The starting design is a helical minibinder of 85 residues, set against a nucleotidyltransferase domain-containing protein from Lachnospiraceae. Every structure and binding effect described here is computed, not measured.

Target sequence: MKKGKTLDMMKLAKIKGEISMEEKDRRELDEIVQAITSVVEIEEIYLFGSFAYGTPTKDSDFDLYVVLVDGIERPLRAIQKMNMAIARMDIRSVDILADESERFHAKCTAMTLERTIYERGIKLYERNIQLSQSMA

Starting design: MKKTREFLDELYEEAKKMSPELGSLMGQAKEAFETIVKDARAAGKDNQFILRLLLSIIKQLLHDNKSPDARELLRQAEEFVKAQQ

Folding the sequences together gives this model.
């Protein structure tokens, strides 16, 4: 039995944004990702905080970090647009942080929140991921 | 929203006393607030939504600054929003 097969399954689960949580929460996260990717240009979205590596409760917020495509718009404007996009949804509360891809990855080289998110967060979305490879 | 503008004015003046960086960040929060109010009301959103979005903006502006002063500014913003609910 080869260890590579086990590691591949764990990587595929992370790439798909699969998380150990209630089905309702998974559906809400999928809807949120669809909504915010429709209004801003995004490279990656990470789930962090209690849902990623803590013990979430029914009152816990979703904590999302949105890695933006460089040079399209300022993170503060993107934050406003994303919150407006999800405002009409009947979902649990969402906290969104954002930065451009270059700055996000630069911060990952030090002891930052971004490094923790990169290392321990759950990737919900990645630009250019080929879904047919993971489904087939 | 008159009380919220007064709070932001006070937060801005306090931040300026702490450092030029924090003053600049809270100035951006004040500027963003007027856009937030305009856009949220055009979309039919209530004051509770506006306050939550304001807090999200302040969290975004301060998340890179680990100083005790930045934490205090965030604490004050969180307390203000909670008191309005």
């Amino acid at each position: 039995m080869k260890k590579g097969k086990t590691l591949d399954m764990m990587k595929l689960a992370k790439i798909k944004g699969e998380i150990s949580m209630e089905e309702k929460d998974r559906r809400e996260l999928d809807e949120i990702v669809q909504a915010i990717t429709s209004v801003v240009e995004i490279e990656e979205i990470y789930l962090f905080g209690s849902f990623a590596y803590g013990t979430p409760t029914k009152d816990s917020d979703f904590d999302l970090y949105v890695v933006l495509v460089d040079g399209i718009e300022r993170p503060l404007r993107a934050i406003q647009k994303m919150n407006m996009a999800i405002a009409r949804m009947d979902i649990r509360s969402v906290d969104i942080l954002a930065d451009e891809s270059e700055r996000f990855h630069a911060k990952c080289t030090a002891m930052t929140l971004e490094r923790t998110i990169y290392e321990r967060g759950i990737k919900l979305y990645e630009r250019n991921i080929q879904l047919s490879q993971s489904m087939a | 929203m008159k009380k919220t503008r007064e709070f932001l004015d006070e937060l801005y003046e306090e931040a300026k006393k702490m450092s030029p960086e924090l003053g600049s960040l809270m100035g951006q929060a004040k500027e963003a607030f007027e856009t937030i109010v305009k856009d949220a009301r055009a979309a039919g959103k209530d004051n509770q939504f506006i306050l939550r979005l304001l807090l999200s903006i302040i969290k975004q502006l301060l998340h890179d600054n680990k100083s005790p002063d930045a934490r205090e500014l965030l604490r004050q913003a969180e307390e203000f929003v909670k008191a309005q609910q």

The binder lays its third helix along a target helix, with F49 against the target's M84 and A87, L53 against N83, and I57, Q60 and L61 over the patch formed by L76 and I79. Alongside, it reaches the target's strands, where K59 pairs with D95 and Q60 hydrogen-bonds to the backbone of A98. I36, from the second helix, rests on the target's Q80, and the loop after the third helix approaches the target's K107, M111 and E114.

The first candidate, F49E+S56H+K66T, ranks far lower than the start. E49 gains a salt bridge to the target's R88 but gives up the ring's contact with M84 and A87. H56 leans on the target's N83, and T66 loses the lysine's hydrogen bond to the target's M111 backbone. Any of the three could be responsible.

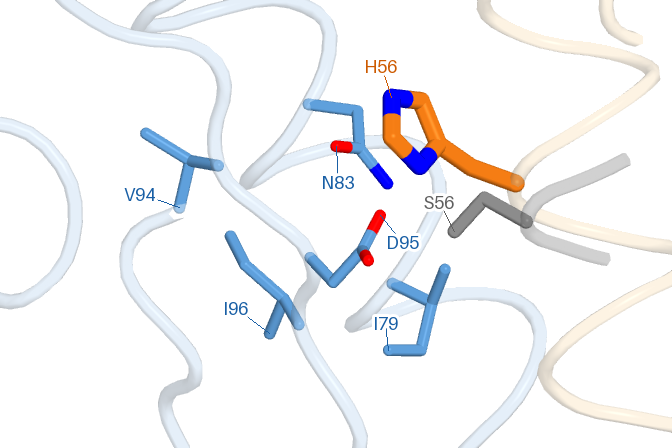
S56H beside the target's I79, N83 and D95, with the old side chain gray, the new one orange and target residues blue. Only one of the repeated predictions is pictured each time, with dashes for its possible hydrogen bonds; the discussion ignores those that don't recur across predictions.

With A43E+K45R+D64A, the predicted effect is strongly negative. E43 reaches the target's M84, while R45, like the lysine before it, holds a positive charge near the target's R88. A64 removes an acid from beside the target's D99 and E114, but also the salt bridge to K107. The costs cannot be separated.

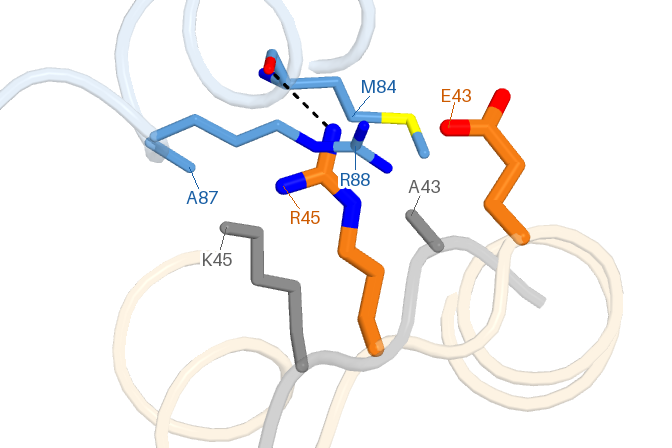
K45R and A43E near the target's M84, A87 and R88.

L53S ranks higher and becomes the best design so far. The leucine lay against the target's N83, which the serine only grazes. Less contact is not an obvious gain, but a polar amide may prefer a small polar neighbor to a bulky hydrocarbon. In this model the binder's S56 hydrogen-bonds to N83.

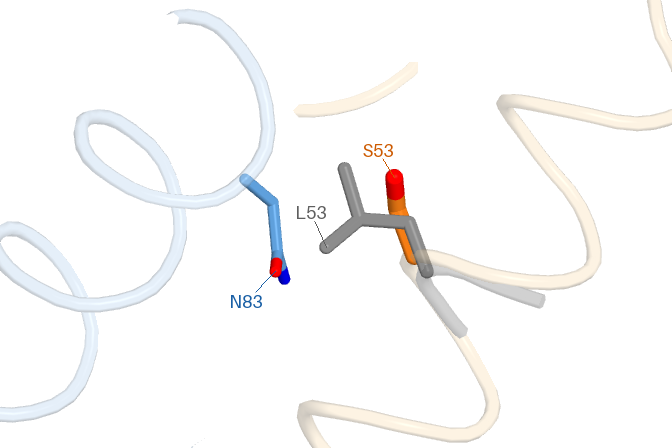
L53S next to the target's N83.

Built on that design, D39E+Q60L ranks far lower. The binder's D39 had formed a salt bridge with the target's R77, and Q60 had bonded to the target's A98 backbone. The variant cannot be placed reliably, so its new contacts are unknown.

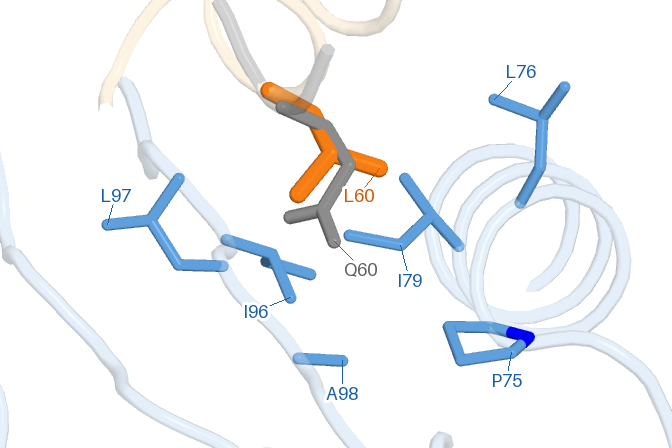
Q60L among the target's L76, I79 and A98.

The predicted effect of D39F+Q60L is also heavily negative, again with no trustworthy placement. Phenylalanine cannot pair with the target's R77, but since the previous candidate kept an acid there, suspicion falls on the shared leucine.

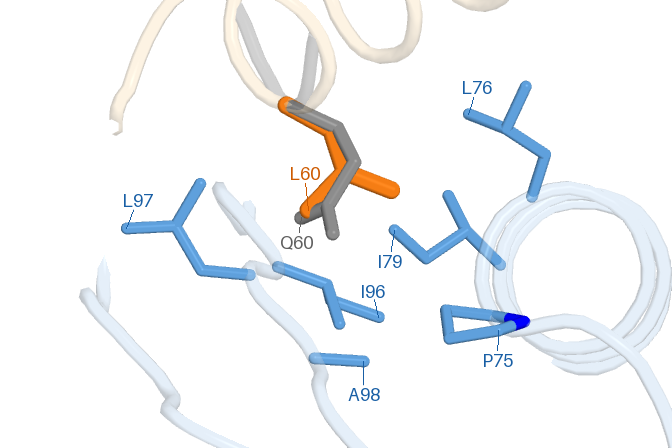
Q60L near the target's L76, I79 and A98, with the variant laid onto the earlier design's pose.

Q60L alone ranks far below the best design so far, so it is enough to account for both results. The binding mode is again unresolved. Leucine might seem suited to the target's L76 and I79, but it cannot hydrogen-bond to the A98 backbone, and that bond probably helps fix the helix in place.

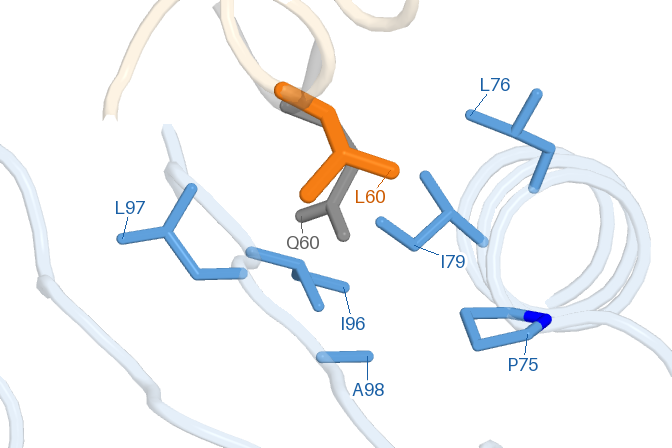
Q60L with the target's L76, I79, L97 and A98.

For A32M+D39A+D64F the predicted effect is large and negative. The changes enlarge a residue that just brushed the target's Q80, and remove the acids that paired with its R77 and with its R103 and K107. Lost charge pairs or added bulk could matter, but the complex is too uncertain to say.

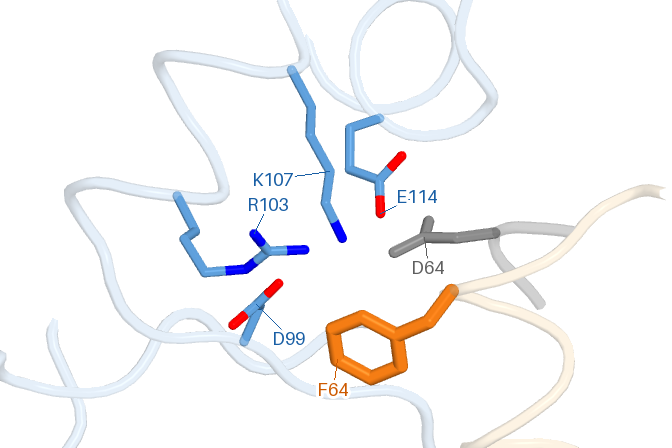
D64F near the target's D99, R103, K107 and E114, with the variant superimposed on the earlier design's pose.

F49E+I57M drops far down the ranking and finds no dependable position on the target. F49 had covered the target's N83, M84 and A87, and I57 had touched L76. Glutamate is plausibly a poor cover for the methionine and alanine, although it has not been tried alone.

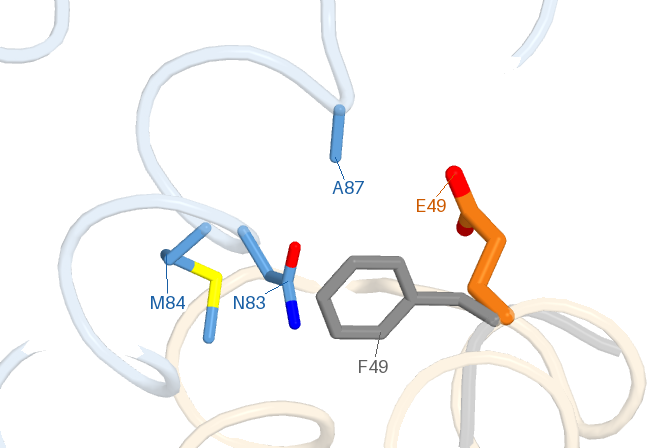
F49E by the target's N83, M84 and A87, with the variant placed in the earlier design's pose.

S56F has a strongly negative predicted effect. The ring contacts the target's N83 and V94, but the serine's hydrogen bond to N83 is gone. This spot between the target's helix and strand seems to offer little room for bulk.

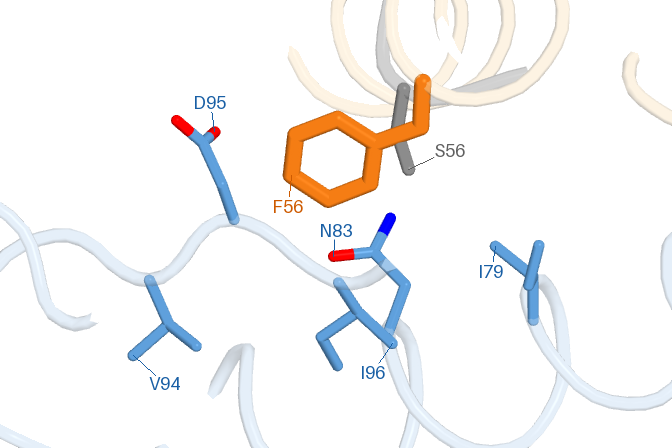
S56F among the target's I79, N83, V94 and I96.

D39N ranks lower. Asparagine keeps nearly the same shape without the charge, and in place of the salt bridge to the target's R77 it makes only a faint contact with M84. That suggests the charge itself is useful.

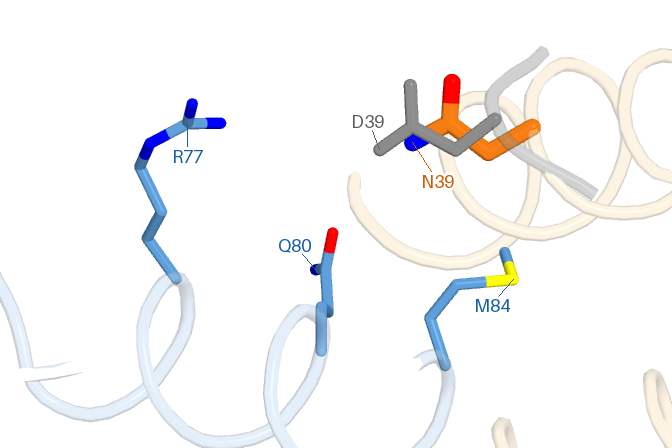
D39N near the target's R77, Q80 and M84.

Changing the serine by S56D gives a much lower rank. Aspartate still hydrogen-bonds to the target's N83, but brings a negative charge near the target's D95. Keeping the bond is evidently not enough, and repulsion is a likely added cost.

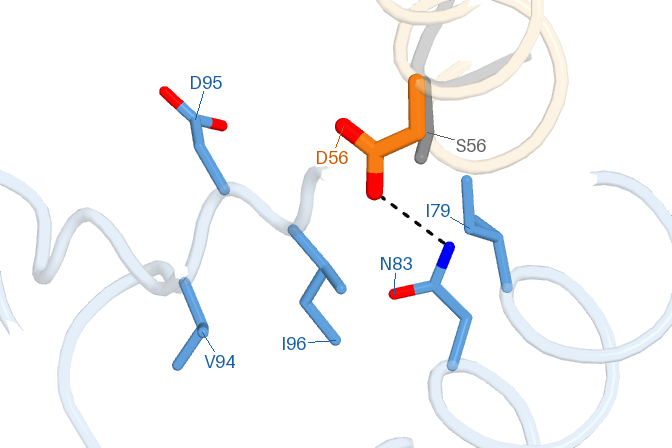
S56D with the target's N83 and D95.

The predicted effect of Q60R is sharply negative, and the model cannot settle on a complex. Arginine can donate hydrogen bonds, but it is probably too long, and too highly charged, to lie against the target's L76 and I79 while meeting the A98 backbone as glutamine did.

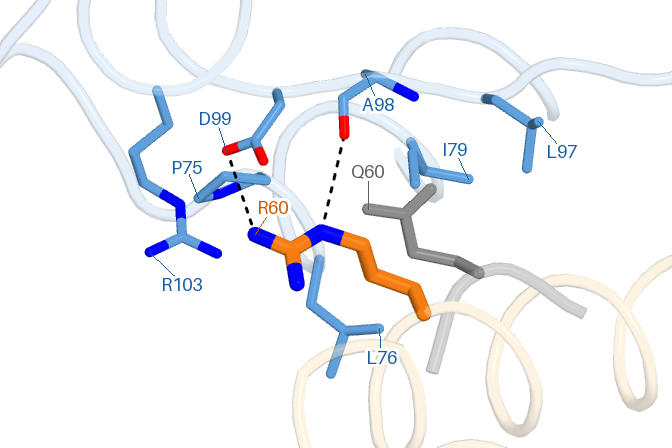
Q60R near the target's L76, I79, A98 and R103.

K45L+F49H+S53N ranks higher, and all three changes are carried forward. Where lysine touched the target's M84, L45 spreads across M84, A87 and R88, with no positive charge to oppose the arginine. H49 keeps a ring on the target's A87, though it covers less than phenylalanine did, and N53 hydrogen-bonds to the target's N83. Nearby, the binder's D39 now touches M84, and the backbone of its A43 and G44 bonds to R88. The loop seems better seated, but the credit belongs to the set.

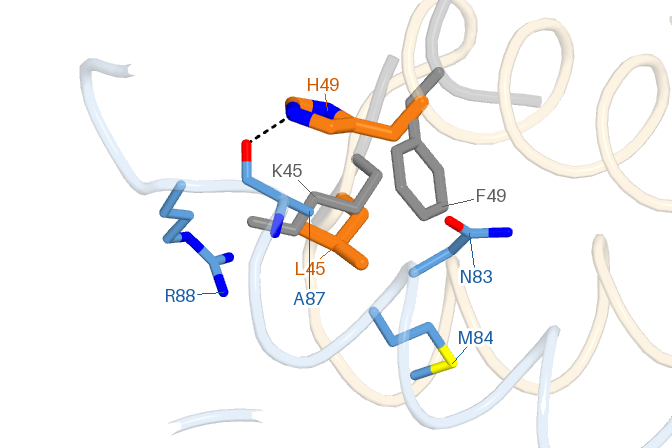
F49H and K45L against the target's N83, M84, A87 and R88.

On that background, Q60N+D64G has a positive predicted effect and becomes the best design so far. The shorter amide exchanges contact with the target's L76 for L97, keeps I79, and bonds to the backbone of I96 as well as A98. An amide's donor and acceptor are well suited to an exposed strand edge. G64 gives up the salt bridge to the target's K107 but no longer sets an acid near E114. Neither change is isolated, though that salt bridge appears dispensable here.

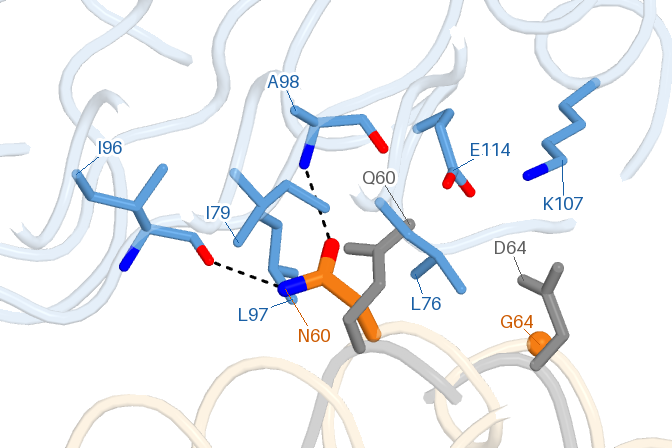
Q60N and D64G with the target's I79, I96, L97, A98, K107 and E114.

A32V+N53R ranks far lower, with no credible docking. A32 had been just within reach of the target's Q80, while N53 bonded to the Q80 backbone and to N83. Both replacements are larger and may crowd that stretch of the target helix.

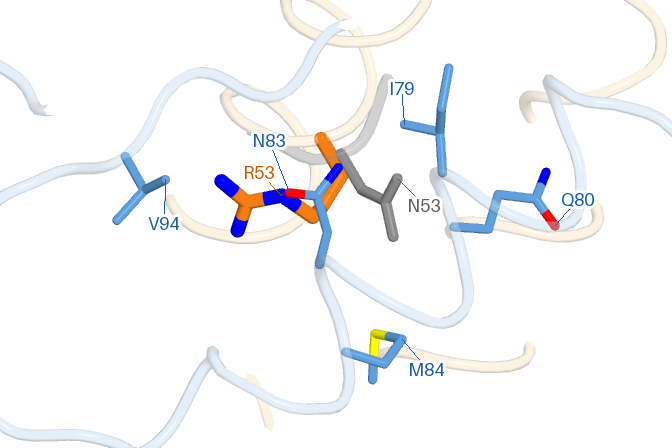
N53R near the target's Q80, N83 and M84.

For R52S+N53H, the predicted effect is markedly negative. S52 loses the arginine's marginal contact with the target's S93 and V94. H53 lies against the target's Q80, N83 and M84 without the asparagine's hydrogen bonds, while the binder's I36 comes off Q80 and its H49 comes off N83 and M84. The ring may be displacing its neighbors, which would fit a preference for small polar residues at 53.

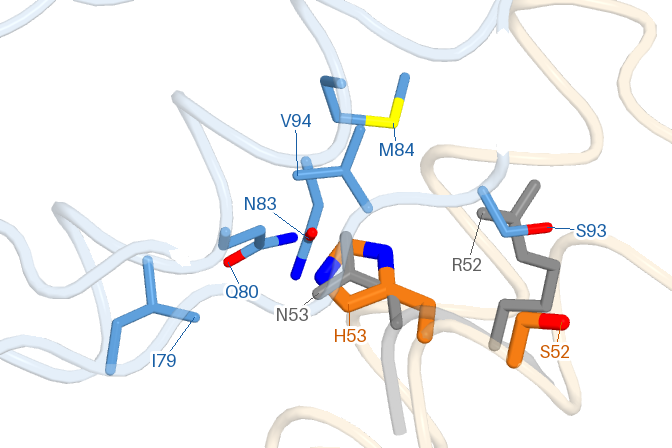
N53H and R52S near the target's Q80, N83, M84, S93 and V94.

S56F, now in the updated design, again ranks much lower. Phenylalanine presses against the target's N83 and D95 in place of the serine's hydrogen bond. The binder's H49 shifts off N83 and M84 and bonds to the target's A87 backbone, as though the bulk had nudged the helix.

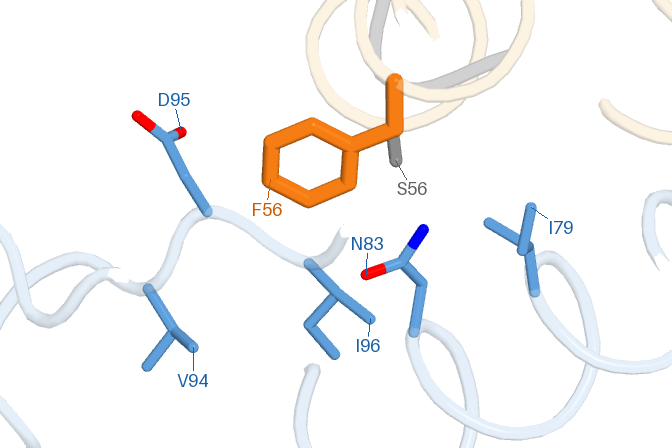
S56F among the target's I79, N83, D95 and I96.

R52V+S56Q+N60V falls far below the best design so far. V52 makes no lasting contact, Q56 bonds to the target's D95 instead of N83, and V60 keeps the target's I79 but loses the bonds to its strand. The binder's H49 shifts as before, and N53 lets go of the target's Q80 backbone. The changes are confounded, but agree with the single changes at 56 and 60.

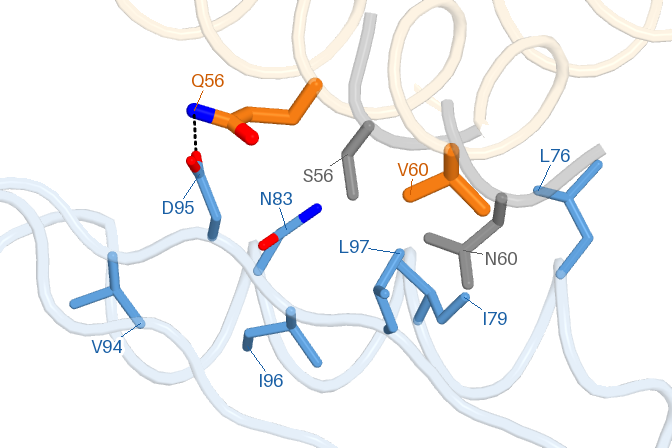
N60V and S56Q with the target's I79, N83, D95, I96 and L97.

The best design overall is the one reached with Q60N+D64G. It differs from the start by K45L+F49H+L53N+Q60N+D64G, ranks far higher, and has a confidently predicted interface.

Final design: MKKTREFLDELYEEAKKMSPELGSLMGQAKEAFETIVKDARAAGLDNQHILRNLLSIIKNLLHGNKSPDARELLRQAEEFVKAQQ

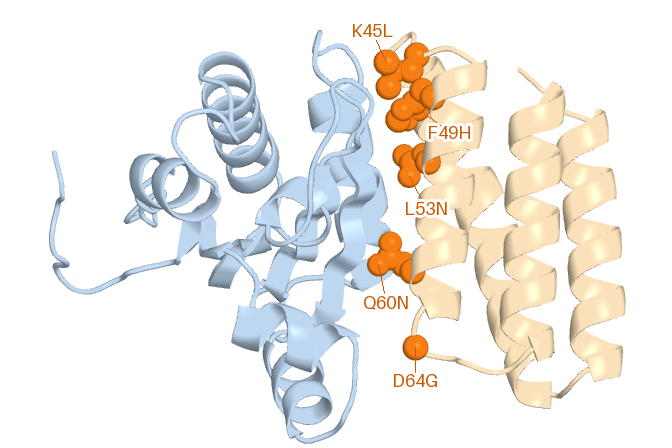
The whole final complex, with the target pale blue, the binder pale orange and the side chains that differ from the start as orange spheres.

For this target, the predictions favor compact polar side chains along the middle of the binder's third helix. Position 60 does best with an amide that can bond to the target's backbone at I96 and A98, and candidates with leucine, valine or arginine there all rank far lower. Position 56 favors serine facing the target's N83, with anything larger or acidic best avoided. Position 53 suits serine or asparagine, whereas histidine and arginine appear only in poorly ranked combinations.

Around that core, the favored design keeps an aspartate at 39 for the target's R77, and covers the target's M84, A87 and R88 with leucine at 45 and a ring at 49, where glutamate looks a poor choice. Hydrophobic I57 and L61 cover the target's L76 patch, I36 rests on its Q80, K59 pairs with its D95, and H63 meets its L97 and E114, although none of these four contacts was probed alone. Position 64 can do without a side chain, at least alongside N60. Added bulk and new contacts count for little in these predictions when they come at the price of the hydrogen bonds to the target's N83 and strand edge.